# Design review: a nanobody against ComFB

The target was competence protein ComFB from Bacillales.

Target sequence: MEREYTNVMEEIVVTWVQVLMSGMEYQTFCSCGKCKNDIITLSLNNLPNYYVTTEEGRKRIFGNLNTEENRKWINKRIINAIHVVGQYPKH

Starting nanobody, numbered sequentially along the chain: EVQLQESGGGLVQAGGSLRLSCAASGSTISNLNVGWYRQAPGKQREVVAVIIDESFKEYVDSVKGRFTISRDNAKNTVYLQMNSLKPEDTAVYYCNVIYSSRLGTEEWGKGTLVTVSS

Structure prediction before any mutation:
Amino acid sequence: MEREYTNVMEEIVVTWVQVLMSGMEYQTFCSCGKCKNDIITLSLNNLPNYYVTTEEGRKRIFGNLNTEENRKWINKRIINAIHVVGQYPKH
Amino acid sequence: EVQLQESGGGLVQAGGSLRLSCAASGSTISNLNVGWYRQAPGKQREVVAVIIDESFKEYVDSVKGRFTISRDNAKNTVYLQMNSLKPEDTAVYYCNVIYSSRLGTEEWGKGTLVTVSS
Repeated sequence: MEREYTNVMEEIVVTWVQVLMSGMEYQTFCSCGKCKNDIITLSLNNLPNYYVTTEEGRKRIFGNLNTEENRKWINKRIINAIHVVGQYPKH
Repeated sequence: EVQLQESGGGLVQAGGSLRLSCAASGSTISNLNVGWYRQAPGKQREVVAVIIDESFKEYVDSVKGRFTISRDNAKNTVYLQMNSLKPEDTAVYYCNVIYSSRLGTEEWGKGTLVTVSS
């Protein structure tokens, strides 16, 4: 086991950023590794963390976060981060 | 360590369908966040669809409503069902682990070629 804990919010954000950055609205924004990492970092700094140490805990926390209301709320934070980084890239 | 193998590509006419498979070995697919990617000739590799579980799936706008990503835990496989195919869907398709276990990798398989003729 390489790591004893995982942040469930990070899993969601990293996964979702991949798709959102490929959307037609953001095709003109830089999608390099640095810019993706900046977007992920800014998103996570504006979202709560949910660290877990077990797969059971991971599944439970993910289930609690994965509601229509929470997805909208998390998505809004990610989109804000995409706009901030996309308009002012630091690469 | 997980290994992912793509299959199911081929030549189809526009409007046709294909189902791609991403078979996992060395780990259980249900613990992985998986993405399908594609690379058309002369273009950069792009994400097509991602799955965390059956209730969290996301698609790039160009394939929404036409492609469906799914997971079959019994077969340790992630699928990409591609319907209403268009010539612009022609590409080599890859699957890979997105993040989640810090086991994500820059290593890509050979992919599976999808050619859509008009």

All structures and binding effects described here were computed rather than measured.

## Trial 1: Asn31 to Thr

Replacing the binder's Asn31 with Thr appeared to leave predicted affinity lower. This CDR1 asparagine had only grazed target Glu55, and threonine made no lasting contact. Elsewhere, binder Tyr99 gained a hydrogen bond to target Glu10, while binder Ile52 lost its packing against target Ile12, so the cost may have been indirect.

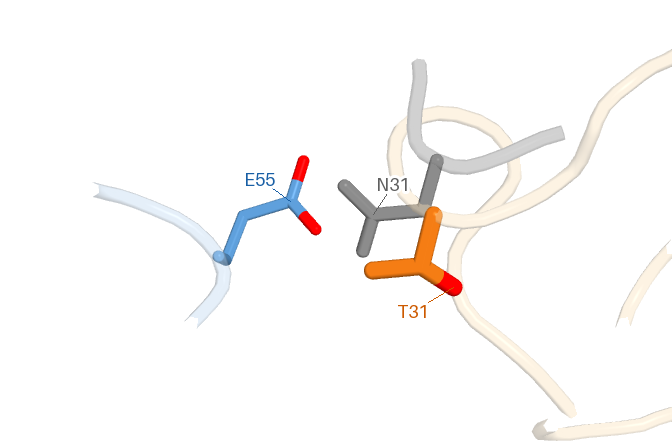
Binder Asn31 to Thr near target Glu55, with the old side chain gray, the new one orange and target residues blue. Only one of the repeated predictions is pictured each time, with dashes for its possible hydrogen bonds; the description keeps to bonds found in a majority of the models.

## Trial 2: Asn31 to Thr, Glu58 to Leu, Ser101 to Gly

When the binder carried Asn31 to Thr, Glu58 to Leu and Ser101 to Gly, its predicted affinity fell. In CDR2, Leu58 kept glutamate's contact with target Trp16 but lost Val19. In CDR3, Gly101 newly brushed target Val14. The light contact with target Glu55 and binder Ile52's packing against target Ile12 again disappeared, suggesting that Thr31 brought its earlier cost along.

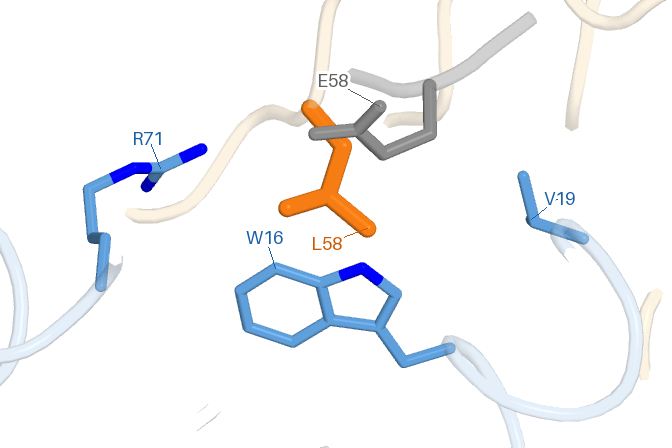
Binder Glu58 to Leu with target Trp16, Val19 and Arg71.

## Trial 3: Asn33 to Ile

Asn33 to Ile, within the binder's CDR1, strongly disfavored predicted binding. Asparagine had formed a hydrogen bond with target Thr15, and the variant could not be placed reliably on the target. A branched hydrocarbon cannot make that bond and probably suited this polar site poorly.

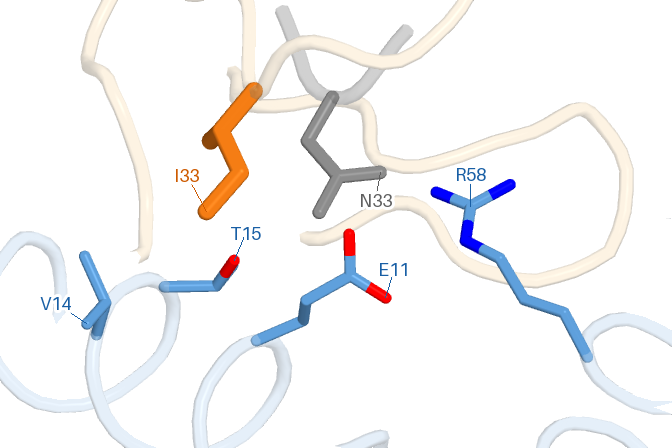
Binder Asn33 to Ile with target Glu11, Val14, Thr15 and Arg58.

## Trial 4: Ser100 to Glu

When binder Ser100 was changed to Glu, predicted recognition of the target deteriorated sharply. The CDR3 serine had no stable contact, and the variant had no dependable pose, so contacts did not explain the loss. Repulsion from nearby target Glu10 and Glu11 was one possibility.

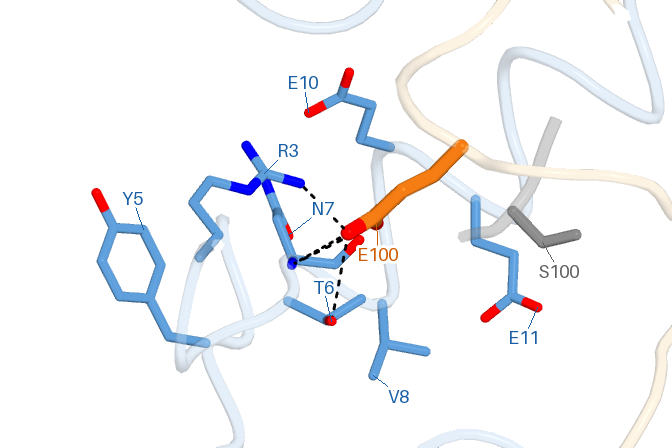
Binder Ser100 to Glu with target residues including Arg3, Glu10 and Glu11.

## Trial 5: Arg102 to Asp

Arg102 to Asp in the binder's CDR3 seemed to leave predicted affinity far lower. Arginine had no consistent partner on the target, yet with aspartate the binding arrangement became uncertain. Reversing a charge near target Glu10 may have mattered, although no direct contact accounted for the result.

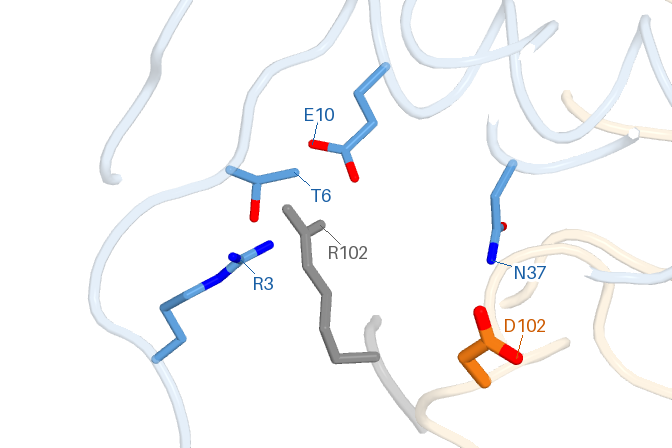
Binder Arg102 to Asp, laid onto the earlier pose, with target Arg3, Thr6, Glu10 and Asn37.

## Trial 6: Asn33 to Arg

With the binder carrying Asn33 to Arg, expected affinity fell. No reliable pose showed whether anything replaced asparagine's hydrogen bond to target Thr15. Arginine can donate hydrogen bonds but is long and charged, so this result and the isoleucine result suggested a preference for a compact, neutral, polar side chain.

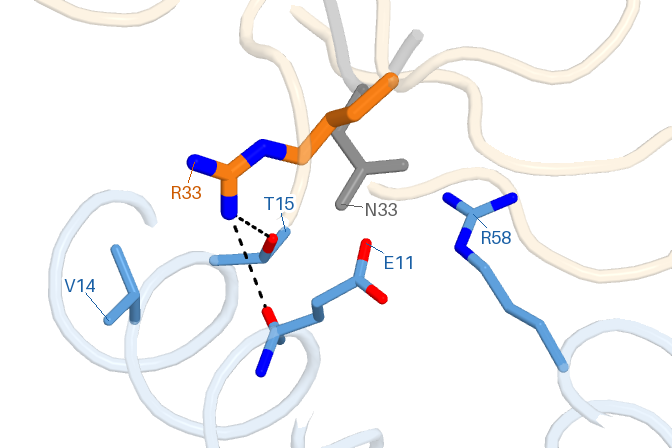
Binder Asn33 to Arg with target Glu11, Val14, Thr15 and Arg58.

## Trial 7: Asn31 to Thr, Glu58 to Leu, Ser100 to Gly

Asn31 to Thr, Glu58 to Leu and Ser100 to Gly, within the binder's loops, together disfavored predicted binding. Leu58 retained target Trp16 and Val19 and added Thr15. Thr31 lost the light contact with target Glu55, and position 100 remained unengaged. The extra packing did not carry the combination, and the starting sequence remained the best design so far.

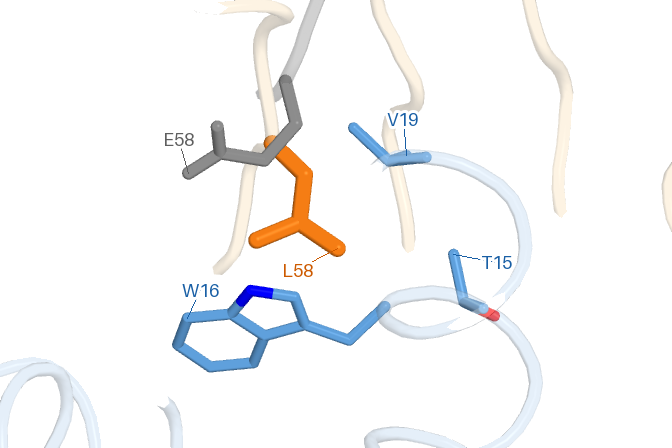
Binder Glu58 to Leu with target Thr15, Trp16 and Val19.

## Trial 8: Ile52 to Leu

Once binder Ile52 was replaced with Leu, predicted recognition improved. This CDR2 residue still lay against target Ile12, Thr15 and Phe62, and now reached Trp16. Its backbone gained a hydrogen bond to target Arg58, as did binder Asn33. Leucine branches one carbon farther from the backbone than isoleucine, which probably fitted this largely hydrophobic helical surface better. The replacement was carried forward.

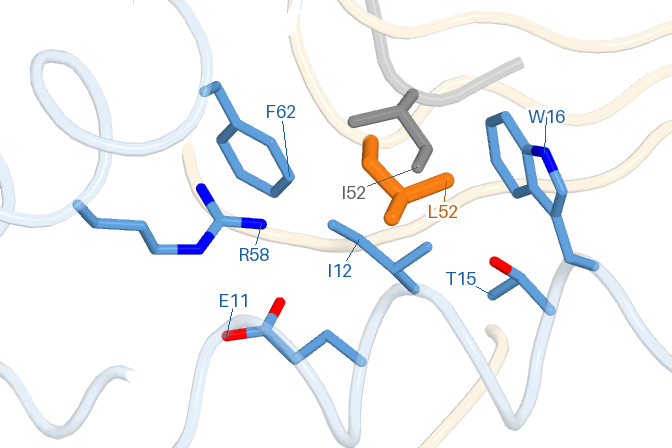
Binder Ile52 to Leu with target Glu11, Ile12, Thr15, Trp16, Arg58 and Phe62.

## Trial 9: Asn33 to Gln, Leu52 to Phe, Glu58 to Gln

The binder replacements Asn33 to Gln, Leu52 to Phe and Glu58 to Gln appeared to leave predicted affinity far lower. In the best design so far, Asn33 had bonded to target Glu11 and Arg58, Leu52 had occupied the hydrophobic patch, and Glu58 had formed a salt bridge with target Arg71. The variant gave no trustworthy pose. Crowding from two enlarged side chains was plausible, but no replacement could be singled out.

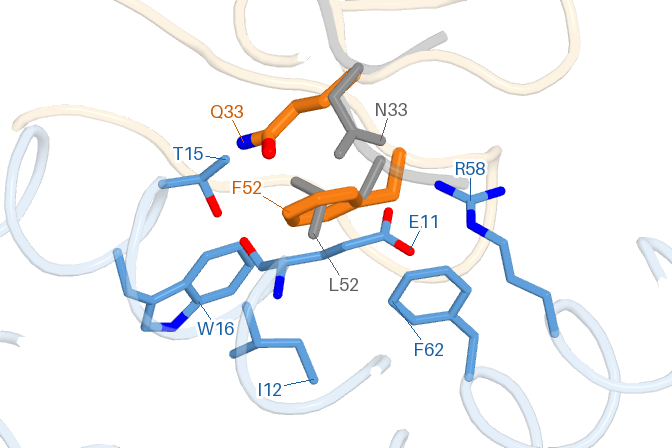
Binder Leu52 to Phe and Asn33 to Gln, laid onto the earlier pose, with target residues including Glu11, Trp16, Arg58 and Phe62.

## Trial 10: Asn31 to Trp, Phe56 to Gln, Ser100 to Arg

When the binder carried Asn31 to Trp, Phe56 to Gln and Ser100 to Arg, modelled affinity fell. Phe56 in CDR2 had nestled against target Ile12, Trp16, Phe62, Leu65 and Asn66, whereas glutamine offered only a hydrogen bond to Asn66. Trp31 turned glancing contacts into packing against target Glu55, Glu56 and Lys59, while Arg100 found no stable partner.

The pose shifted, separating binder Leu52 from target Ile12 and breaking binder Asn33's bond to target Arg58. The new CDR1 contacts apparently could not offset these losses.

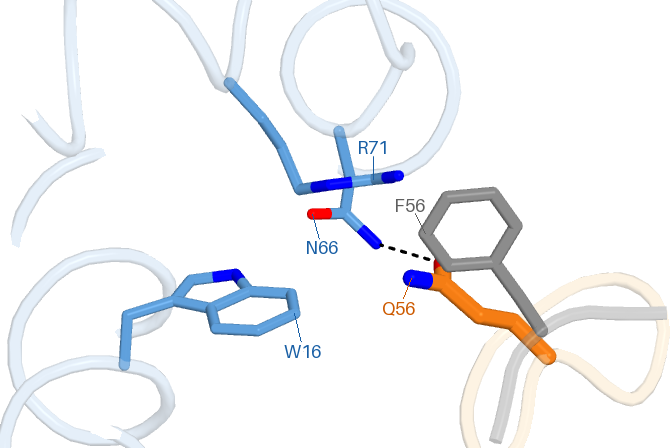
Binder Phe56 to Gln with target Trp16, Asn66 and Arg71, the old binder laid onto the new pose.

## Trial 11: Val50 to Leu

Val50 to Leu, within the binder's CDR2, strongly disfavored predicted binding. Valine had rested against target Val19, and the leucine variant could not be positioned with confidence. Both residues are hydrophobic, so size or shape was the likelier problem.

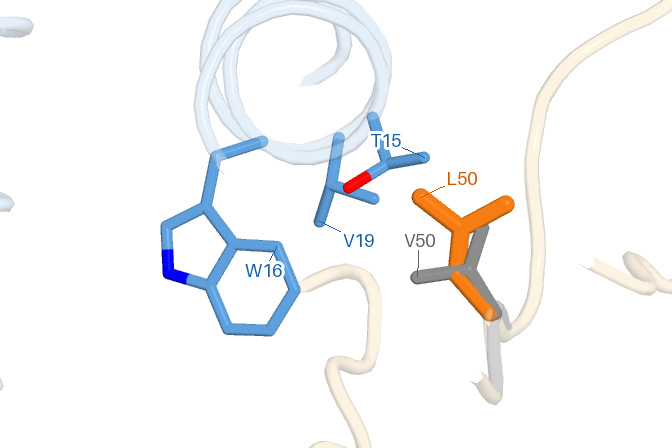
Binder Val50 to Leu, laid onto the earlier pose, with target Thr15, Trp16 and Val19.

## Trial 12: Phe56 to Tyr

When binder Phe56 became Tyr, predicted recognition deteriorated greatly. Phenylalanine had sat among target Ile12, Trp16, Phe62, Leu65 and Asn66, and adding a hydroxyl left the pose uncertain. This mostly nonpolar pocket may have lacked the room or a well-placed hydrogen-bond partner for it.

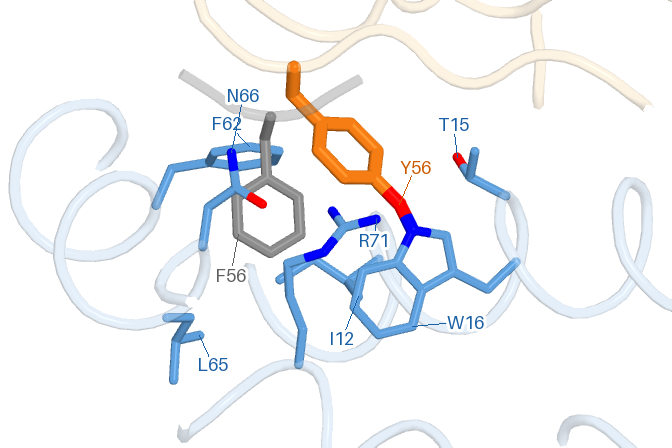
Binder Phe56 to Tyr with target residues including Ile12, Trp16, Phe62, Leu65 and Asn66.

## Trial 13: Glu58 to Leu

On its own, binder Glu58 to Leu seemed to leave predicted affinity higher. Leucine kept the contact with target Trp16 while giving up Val19 and the salt bridge to Arg71, so contacts alone did not explain the gain. Burying a hydrocarbon beside tryptophan may have cost less than burying a charge. Leu58 was carried forward. Its earlier appearances had included Thr31 and lacked Leu52, so they had not tested it cleanly.

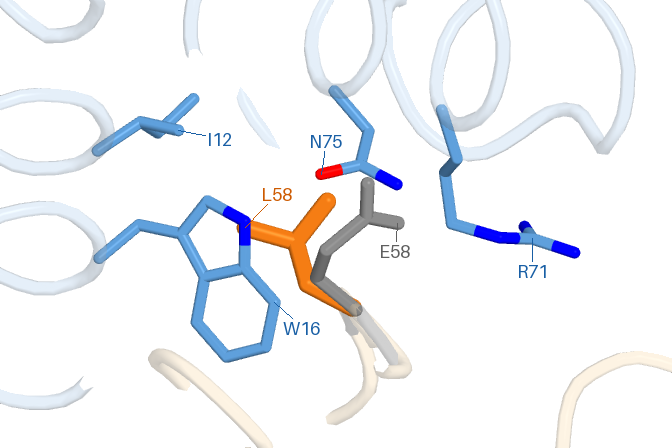
Binder Glu58 to Leu with target Ile12, Trp16, Arg71 and Asn75, the old binder laid onto the new pose.

## Trial 14: Asn31 to Thr, Asn33 to Pro, Leu58 to Ile

With Asn31 to Thr, Asn33 to Pro and Leu58 to Ile in the binder, predicted affinity fell. Thr31 still grazed target Arg58 but no longer Lys59, position 33 moved its faint contact from target Glu11 to Thr15, and Ile58 stayed against target Trp16. These small differences explained little, although proline could have constrained CDR1.

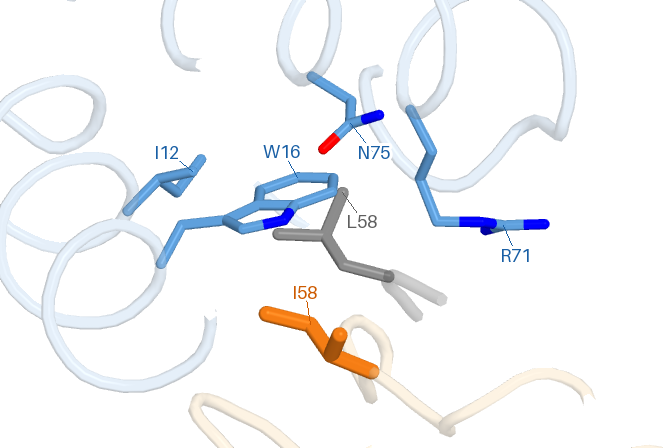
Binder Leu58 to Ile with target Ile12, Trp16, Arg71 and Asn75.

## Trial 15: Lys57 to Thr, Ser100 to Gly, Ser101 to Gly

Lys57 to Thr, Ser100 to Gly and Ser101 to Gly, within the binder's CDR2 and CDR3, strongly favored predicted binding. Lys57 had only brushed target Arg71, whereas Thr57 made a backbone hydrogen bond to it. Gly100 lost a faint contact with target Val14, and the previously unengaged position 101 bonded through its backbone to target Thr15.

Binder framework residue Asp61 also engaged the target loop at Gly23 and Met24, and a close approach of like charges between binder Asp53 and target Glu55 disappeared. A more flexible CDR3 and less positive charge beside target Arg71 may both have helped, but the contributions were not separated. All three replacements were carried forward.

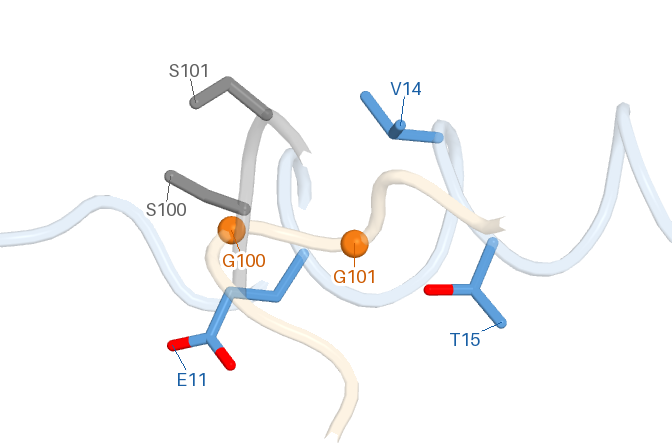
Binder Ser100 to Gly and Ser101 to Gly with target Glu11, Val14 and Thr15, the old binder laid onto the new pose.

## Trial 16: Arg102 to Phe

When binder Arg102 was replaced with Phe, predicted recognition deteriorated. Light contacts with target Val14 and Asn37 gave way to one with Gln18. Binder Asp53 again approached target Glu55, and binder Glu54 lost its packing against target Lys59. Together with the aspartate result, this suggested that arginine supported the pose indirectly.

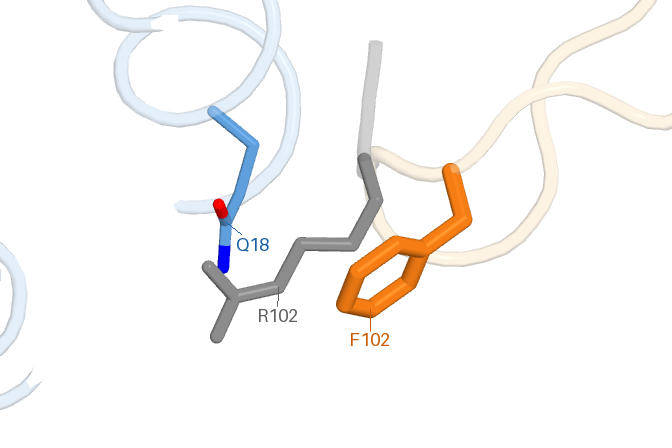
Binder Arg102 to Phe with target Gln18, the old binder laid onto the new pose.

## Trial 17: Ser55 to Arg

Ser55 to Arg in the binder's CDR2 appeared to leave predicted affinity about where it was. The side-chain hydrogen bond to target Asn66 was lost while the backbone bond survived, suggesting that the hydroxyl contributed little. The best design so far kept serine.

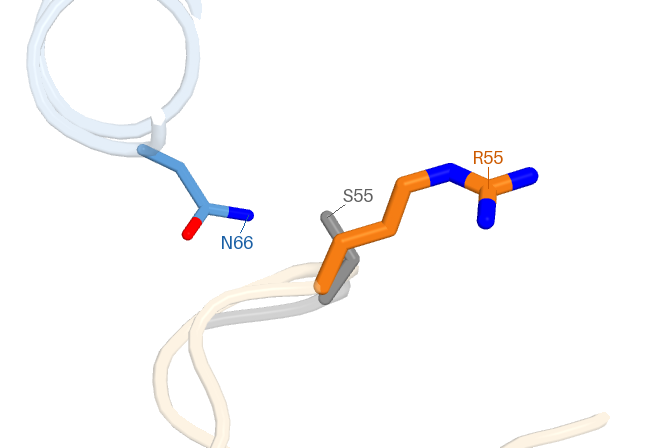
Binder Ser55 to Arg with target Asn66.

## The final design

The best design overall came from trial 15 and was predicted to bind far better than the start, with a confidently modelled interface. It carried Ile52 to Leu, Lys57 to Thr, Glu58 to Leu, Ser100 to Gly and Ser101 to Gly.

Final sequence: EVQLQESGGGLVQAGGSLRLSCAASGSTISNLNVGWYRQAPGKQREVVAVILDESFTLYVDSVKGRFTISRDNAKNTVYLQMNSLKPEDTAVYYCNVIYGGRLGTEEWGKGTLVTVSS

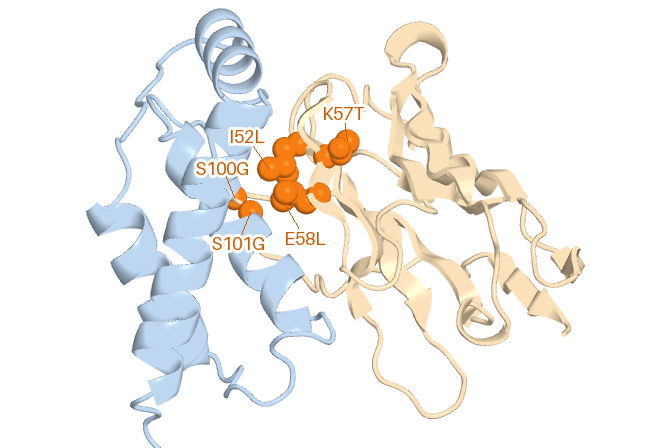
The final complex, with the target pale blue, the binder pale orange and side chains that differ from the start as orange spheres.

## What the predictions favored

The predictions favored a closely fitted, nonpolar CDR2 against target Ile12, Thr15, Trp16 and Phe62. On the binder, that meant a small Val50, leucines at 52 and 58, and the unsubstituted ring of Phe56. Around this core, binder Asn31 and Asn33 supplied compact hydrogen-bonding groups for target Glu55, Glu11 and Arg58, while binder Asp53 and Glu54 formed salt bridges with target Arg58 and Lys59.

Binder positions 55, 57 and 101 bonded through their backbones to target Asn66, Arg71 and Thr15, respectively. Position 55 accepted serine or arginine, and Thr57, Gly100 and Gly101 were favored as a set.

The predictions argued against enlarging binder Val50, adding polarity at 56, replacing Asn31 or Asn33, or putting acids at 100 or 102. They also favored keeping Arg102, however little of the target it touched.